User: I have an 83-residue minibinder designed against a DUF4365 domain-containing protein from a Chloroflexota bacterium.

Starting design: GERAARLRSLIEQYQTAKAWLEMLSILFELVTEGKVNKGGEDPDSPRAKRRRARKRRELRRAMREQRRKAARLAREIAEVAGQ

Target: MADASADRALSFVVEQLAQRDLMLFRPIGTSMEVDLAVRGGDGRYVEVRVRSAADGTRTFEVPRLRDRPNLFIVGVVWDGGAPSESWVLPAHVFDRFADGAPNGPRTLDLDADEAEPLGERLAVYKDRWALIAEFSKFHSTLSDPLALQVPLAMG

Backbone model:
Amino acid sequence: MADASADRALSFVVEQLAQRDLMLFRPIGTSMEVDLAVRGGDGRYVEVRVRSAADGTRTFEVPRLRDRPNLFIVGVVWDGGAPSESWVLPAHVFDRFADGAPNGPRTLDLDADEAEPLGERLAVYKDRWALIAEFSKFHSTLSDPLALQVPLAMG
Amino acid sequence: GERAARLRSLIEQYQTAKAWLEMLSILFELVTEGKVNKGGEDPDSPRAKRRRARKRRELRRAMREQRRKAARLAREIAEVAGQ
């Protein structure tokens, strides 16, 4: 059954990105690994995967992370049914800090680590929509077709 | 007010430059560790080493640009905040 909070999260992210004069596309294919494609003014694109945190948590789960230079994971945190936080995370940043096996579900908990919670460590990504808008201008550095390989075993 | 709006805009730009710096530095670490490689290629081959060296130079250049931008924005924020 479709998750109503997931639909609301996607709508919210579309609204935020549309305010930045970006051309947005919804993929129609059979893969649900990408929720939006964003085309910059120069024709380059960014892939966005939207994750909605469960009520009362600041935790995002990605069933399978495809770590690509042009992929962002955008997490939405809720307070009383309204979006209270948005986290614009490049996929390789998500990958670096998320728990879980490389070929399985990955979880990023912003409240993890009592001494320095990830939410404080990653604070520069909070509400940082311009990162997606500016990414299309940096394509030669980050969107190079060199694929990042996620290690299958970390030890 | 107008001053508050200007300050908010500058802080946003500054934080975006800092986010870029962190993102680029993490990618630099991955490249240095040999975790960004062309599939099937020997990571210790001369070609792979040259590719990584080229990518590291590109990343250093991009990080320098963002550091300069952040420094400029920090100065402008201080100026506006001191008015």

How does the binder sit?

Expert: Its first helix supplies most of the interface. Binder Ala19, Trp20 and Met23 meet a largely hydrophobic target surface including Pro90, Tyr125, Leu131 and Phe138, flanked by salt bridges. A loop and the second helix reach the target loop around Asp144. These structures and all effects on binding are computed, so treat them as plausible guesses rather than measurements.

User: The first variant combines T16A, A19V, K38L and E65F. Binder Thr16 rests on target Ala130, and Ala19 on target Val124, Tyr125 and Leu131; the other two make little contact. Gain, loss or no change?

Expert: A large predicted loss, so the starting design remains our template. No reliable pose emerges. Valine may crowd the snug site at position 19, but no single change can be blamed.

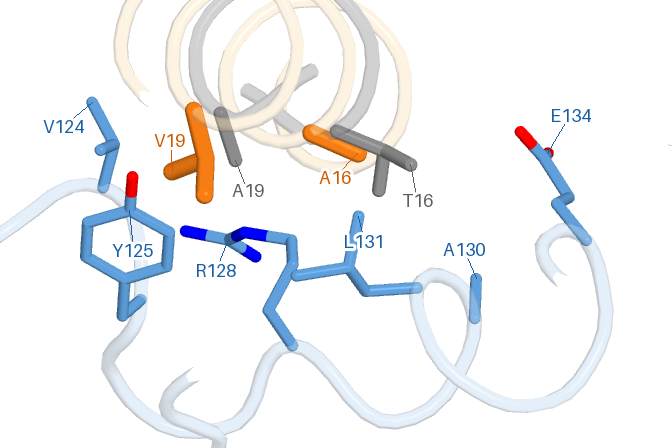
A19V and T16A laid onto the earlier pose, with old side chains gray, new ones orange and target residues, including Tyr125, Ala130 and Leu131, blue. Dashes in these pictures mark polar contacts in a single prediction; the discussion ignores those that don't recur across predictions.

User: Binder Glu58, on the second helix, lies near target Asp144. What does E58Q do to affinity?

Expert: Raises it, by prediction, and this variant becomes the template. Gln58 only grazes target Ser140 and Thr141, so the benefit probably comes from relieving repulsion between negative charges in this pose.

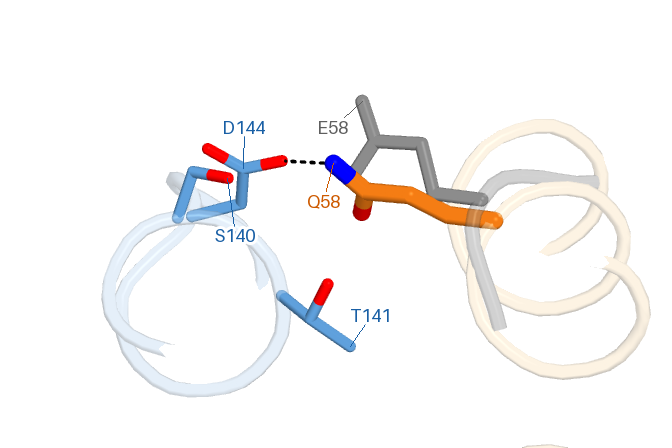
E58Q with target Ser140, Thr141 and Asp144.

User: Binder Leu30, on the first helix, leans against target His92. Would you expect L30V to destabilise the complex?

Expert: Yes, it is likely destabilised. Valine makes no lasting target contact, suggesting that leucine's extra reach matters.

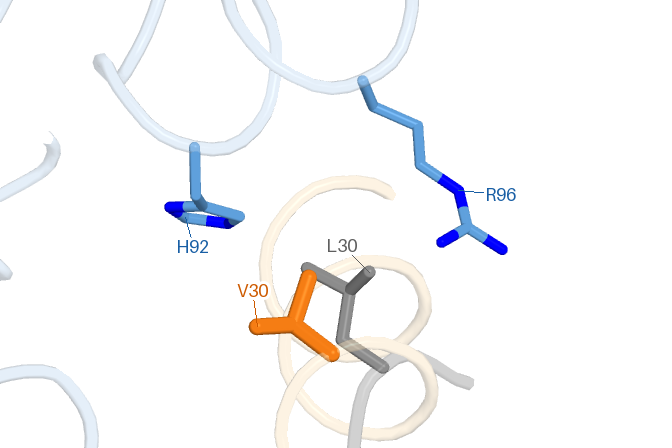
L30V with target His92 and Arg96.

User: Arg52, on the binder's second helix, has no consistent target partner. Does R52Y weaken binding, as my colleague thinks?

Expert: No, predicted binding is comparable. Tyrosine brushes target Leu146, apparently too lightly to matter.

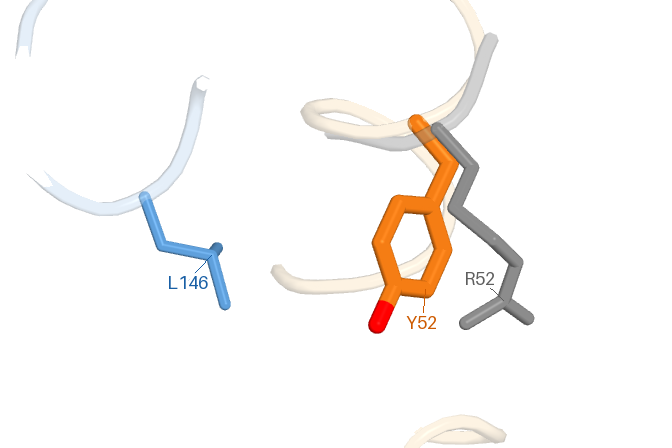
R52Y with target Leu146.

User: Binder Glu22, on the first helix, forms a salt bridge with target Arg121 and touches Val124 and Tyr125. Characterise the outcome of E22K.

Expert: Essentially unchanged binding is predicted. Lysine hydrogen-bonds to the backbone of target Arg121 and still meets Tyr125, which may offset losing the salt bridge.

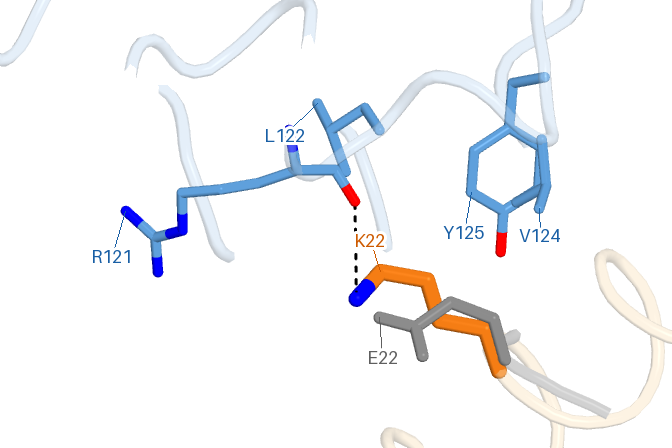
E22K with target Arg121, Val124 and Tyr125.

User: Lys38, in the binder's loop, grazes target Leu146. How does K38A change affinity?

Expert: Probably leaves it unchanged. Alanine is modelled skimming target Leu146 and Gln149, so the long, charged side chain seems dispensable.

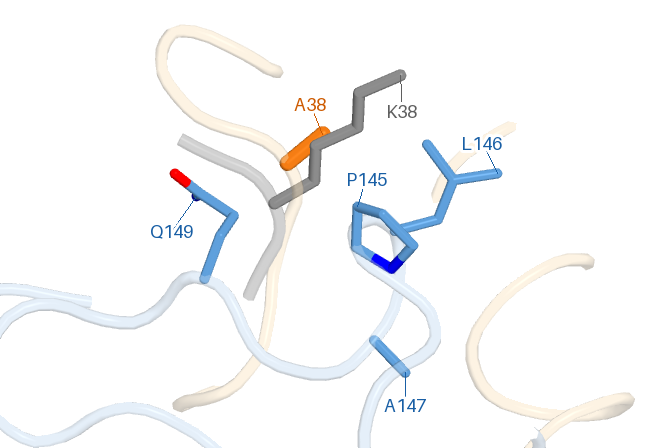
K38A with target Leu146 and Gln149.

User: Neighbouring binder Asn37 also just reaches target Leu146. Gain, loss or no change from N37R?

Expert: No change is predicted. Arginine finds no stable partner, and the lost contact was probably worth little.

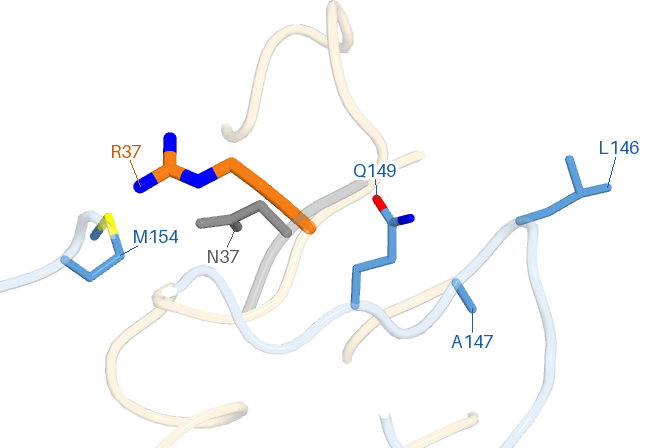
N37R with target Leu146 and Gln149.

User: On the binder's first helix, Gln15 hydrogen-bonds to target Arg128, Leu24 lacks a regular partner, and Ile26 and Leu27 share target His92. Ile26 also meets target Val93, Arg96 and Phe97. What do Q15R, L24E, I26P and L27Y together do to affinity?

Expert: Lower it sharply in the prediction, with no dependable pose. Proline lacks the backbone hydrogen-bond donor a helix needs, making I26P a suspect, though the other changes could contribute.

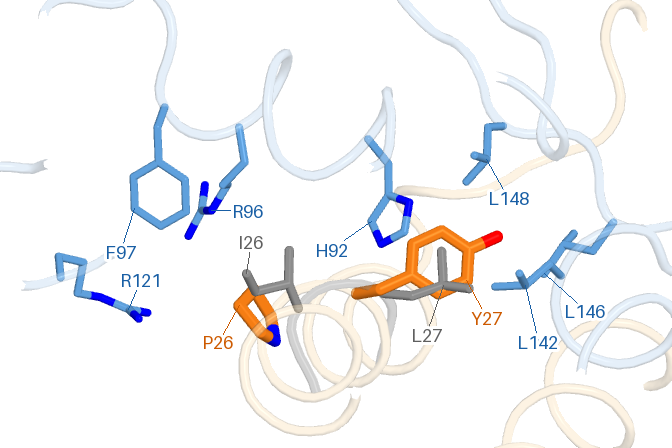
L27Y and I26P laid onto the earlier pose, with target His92, Arg96 and Phe97.

User: Binder Ala19 nestles against target Val124, Arg128 and Leu131, and Met23 against target Pro90, His92, Tyr125 and Leu142. Binder Val31 and Gln58 make little contact. Would A19F, M23F, V31G and Q58R together destabilise the complex?

Expert: Yes, severe destabilisation is expected. The binder cannot be placed with confidence. Two rigid rings may overfill the centre of the interface, and glycine may loosen the helix, but these effects cannot be separated.

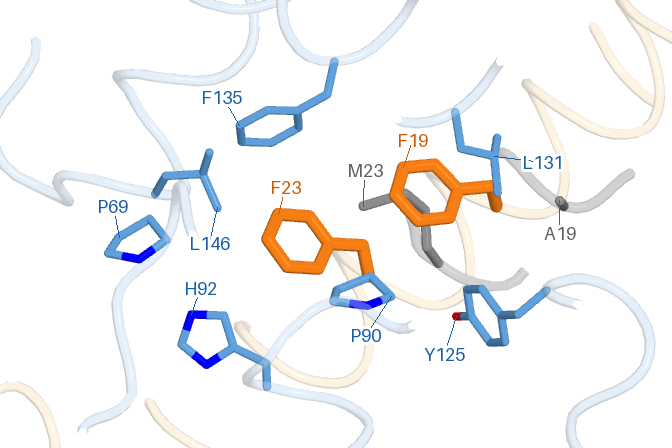
M23F and A19F with target Pro90, His92, Tyr125 and Leu131.

User: Val31, on the binder's first helix, has no lasting target contact. My colleague expects V31F to bind more poorly than the template. Is that so?

Expert: Yes, the prediction agrees. The ring only brushes target Leu146, while binder Met23 loses a backbone hydrogen bond with target Tyr125. The added bulk may disturb how the helix sits.

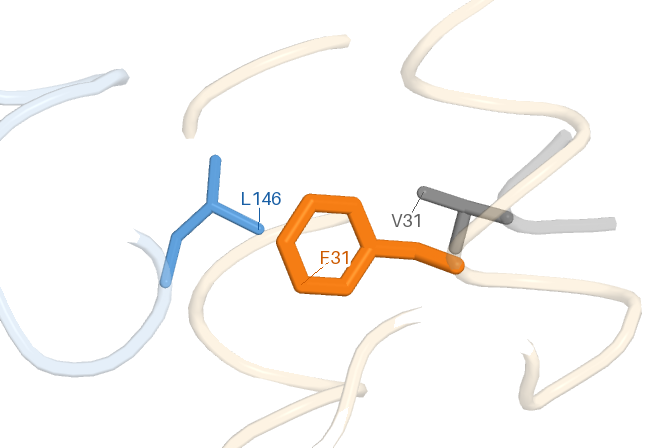
V31F with target Leu146.

User: Back to binder Lys38 and its faint contact with target Leu146: characterise K38Y.

Expert: Unchanged binding, as modelled. Tyrosine finds no firm contact, again suggesting that this loop position contributes little.

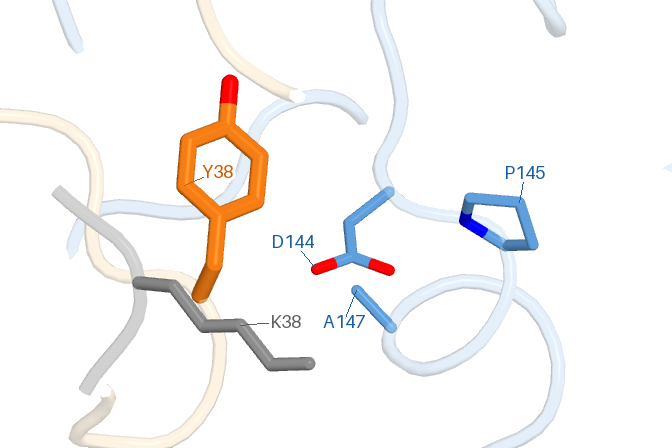
K38Y with target Asp144, Pro145 and Ala147.

User: Binder Glu22 still pairs with target Arg121 and lies against Val124 and Tyr125. How does E22D change affinity?

Expert: It is predicted to raise it greatly, and E22D joins E58Q in the template. Aspartate keeps those contacts and adds a hydrogen bond to target Tyr125. Since lysine was tolerated here, the shorter side chain's geometry probably matters more than charge alone.

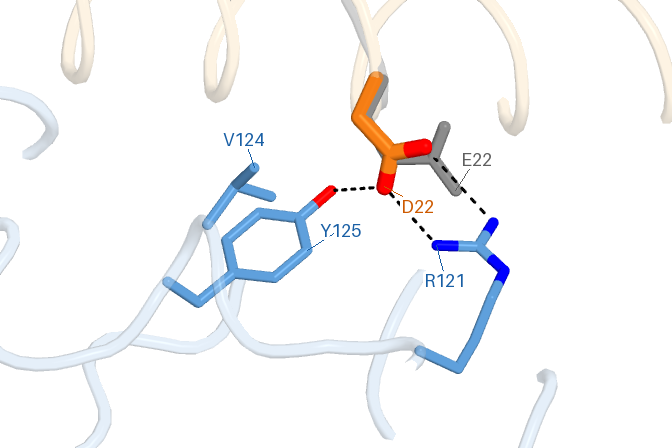
E22D with target Arg121, Val124 and Tyr125.

User: Gly39, in the binder's loop, skims target Gln149. Gain, loss or no change from G39P?

Expert: No change is expected. Proline gives up that light contact, and the loop seems to tolerate its rigidity.

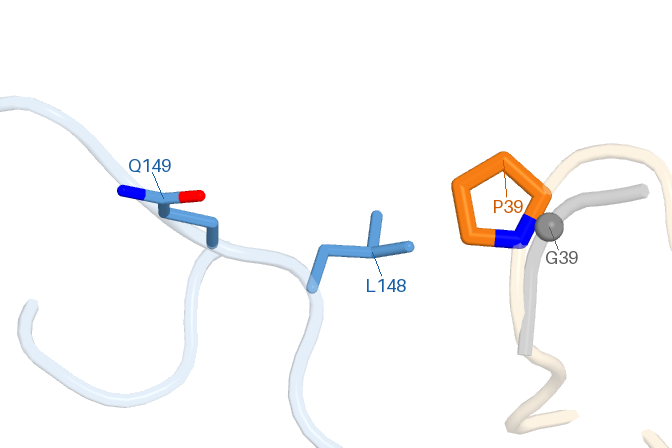
G39P with target Leu148 and Gln149.

User: Consider I11A, Q15G, K38V and R67A together. Of these binder residues, only Gln15 has a steady partner, target Arg128. What happens to affinity?

Expert: Nothing meaningful; predicted affinity holds steady. Gly15 hardly reaches target Arg128, and Val38 grazes target Leu148. Binder Glu29 and Glu33 lose their salt bridges to target Arg96, suggesting those are not essential.

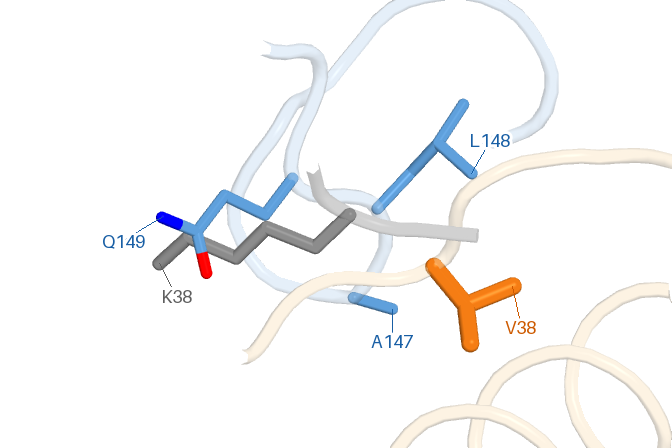
K38V with target Ala147, Leu148 and Gln149.

User: Binder Glu12, on the first helix, forms a salt bridge with target Arg128. Would you expect E12D to destabilise the complex?

Expert: No, stability likely stays the same. Aspartate keeps the bridge, so either length appears to serve.

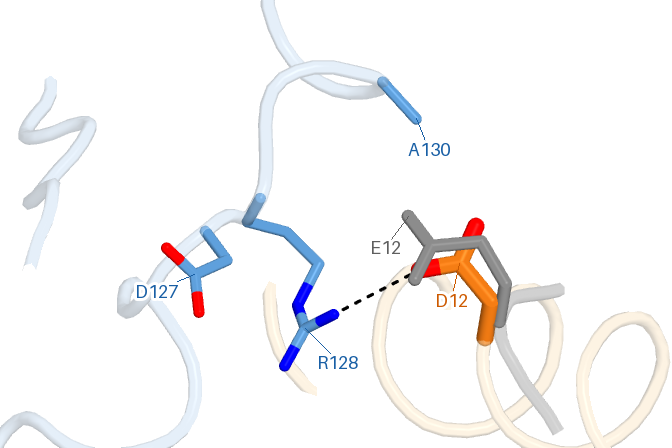
E12D with target Asp127, Arg128 and Ala130.

User: Besides that bridge, binder Trp20 contacts target Leu131, Phe135, Phe138 and Leu142 and hydrogen-bonds to Glu134. On the second helix, binder Lys55 hydrogen-bonds to the backbone of target Thr141, which binder Gln58 also touches. Is my colleague correct that combining E12K, W20H, K55R and Q58S weakens binding?

Expert: Yes, predicted binding is far weaker. The pose shifts, Lys12 loses the bridge, and His20 misses target Phe135 and Leu142. Arg55 pairs with target Asp144, while Ser58 scarcely reaches target Thr141. Charge reversal and a smaller, more polar ring on a hydrophobic patch are plausible causes, neither tested alone.

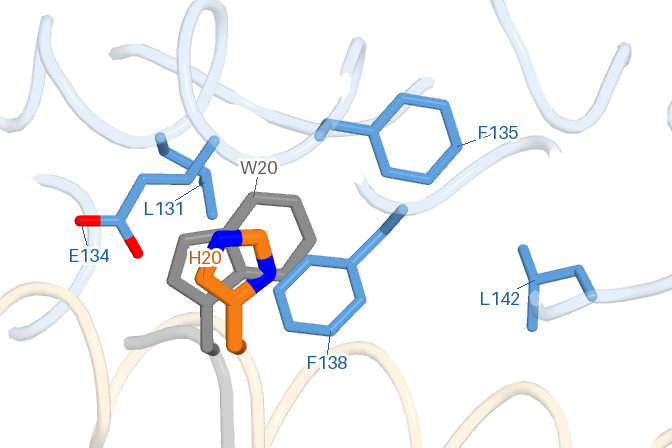
W20H with target Leu131, Glu134, Phe135 and Phe138.

User: Binder Asp22 engages target Arg121 and Tyr125. Binder Leu24, Gly39 and Leu59 make only glancing contacts, including target Phe138, Gln149 and Thr141 respectively. Characterise D22E, L24I, G39A and L59I together.

Expert: Greatly impaired binding is predicted. Ile24 settles on target Phe138, Ala39 makes a backbone hydrogen bond with target Gln149, and Ile59 stays peripheral. Glu22 keeps the salt bridge but loses the hydrogen bond to target Tyr125, and binder Trp20 loses its bond to target Glu134. Undoing E22D probably explains much of this, given that change's effect alone.

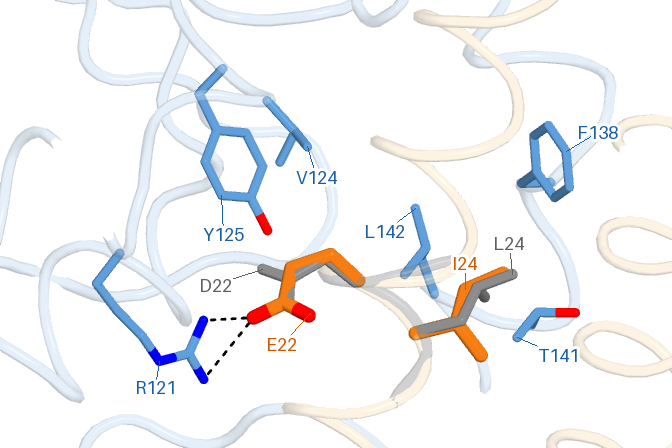
D22E and L24I with target Arg121, Tyr125 and Phe138.

User: Binder Gln15 rests on target Arg128, Trp20 on the patch around target Phe135, and Lys55 and Gln58 on target Thr141. How do Q15L, W20F, K55I and Q58E together change affinity?

Expert: They are predicted to raise it, and this variant becomes the template. The pose shifts. Leu15 stays on target Arg128, Phe20 covers target Leu131, Glu134, Phe135 and Phe138, and Ile55 meets target Leu146. Binder Met23 trades target Leu142 for Phe72, Leu131 and Phe135.

Glu58 now touches target Leu142 and hydrogen-bonds to Ser143, so the new pose may spare it the earlier repulsion. Better hydrophobic packing could explain the gain, but credit belongs to the combination.

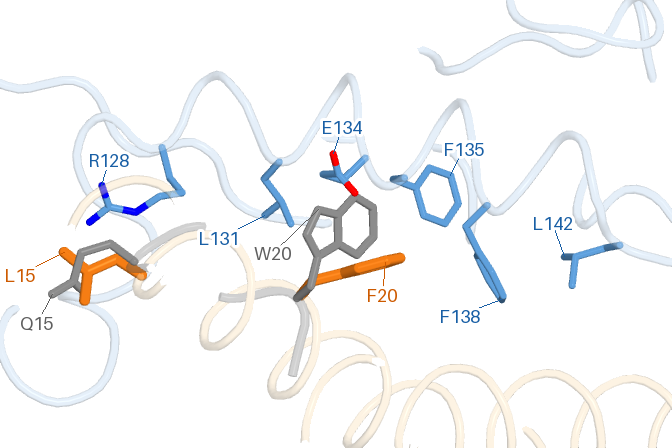
W20F and Q15L with target Arg128, Leu131, Phe135 and Phe138.

User: Binder Leu59, on the second helix, now lies against target Phe138. Gain, loss or no change from L59I?

Expert: No change is predicted, so leucine stays. Isoleucine touches that ring more lightly, apparently at little cost.

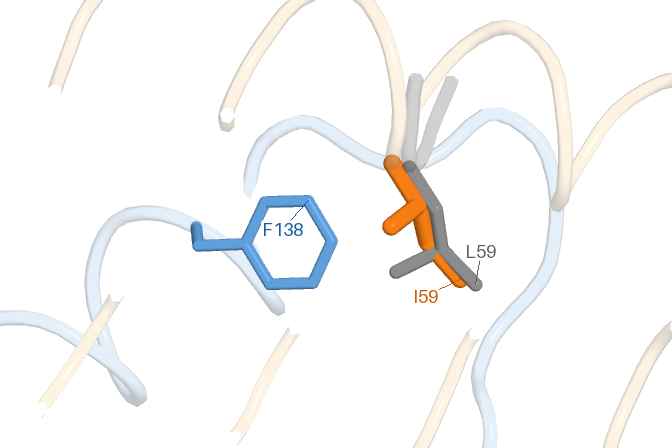
L59I with target Phe138.

User: Which design comes out best overall?

Expert: The current template, predicted to bind far better than the start. It carries Q15L, W20F, E22D and K55I, with position 58 back to its original glutamate.

Final design: GERAARLRSLIEQYLTAKAFLDMLSILFELVTEGKVNKGGEDPDSPRAKRRRARIRRELRRAMREQRRKAARLAREIAEVAGQ

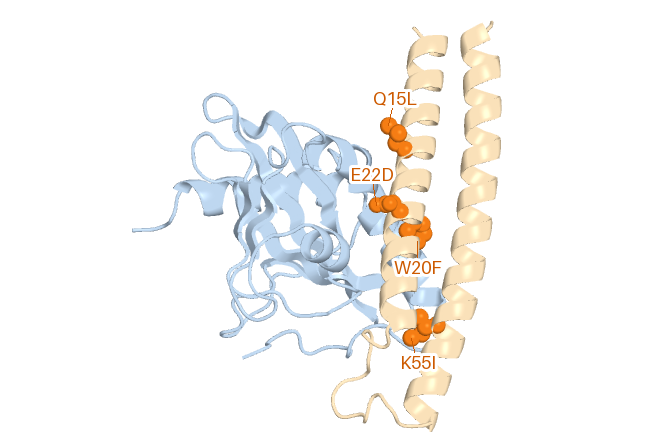
The whole final complex, with the target pale blue, the binder pale orange and side chains that differ from the start as orange spheres.

User: What does this target want from a binder?

Expert: The predictions favor a helix with a closely fitted hydrophobic face: small Ala19 against target Val124, Tyr125 and Leu131, aromatic Phe20 against target Phe135 and Phe138, flexible Met23 reaching target Phe72 and Pro90, and Ile26, Leu27 and Leu30 around target His92. The clearest single preference is binder Asp22, which engages both Arg121 and Tyr125 of the target.

At the edges, either acidic residue at binder position 12 pairs with target Arg128, and binder Ile55 covers target Leu146. Position 58 seems to depend on the pose, favoring a neutral side chain near target Asp144 but accepting glutamate when it can bond to target Ser143. Binder loop positions 37 to 39 tolerate varied single changes without benefit.

The predictions argue against shortening binder Leu30 or placing a large ring at 31. Less certainly, because these changes came in groups, they disfavor bulk at 19, a rigid ring at 23, histidine at 20, lysine at 12 and proline within the binding helix.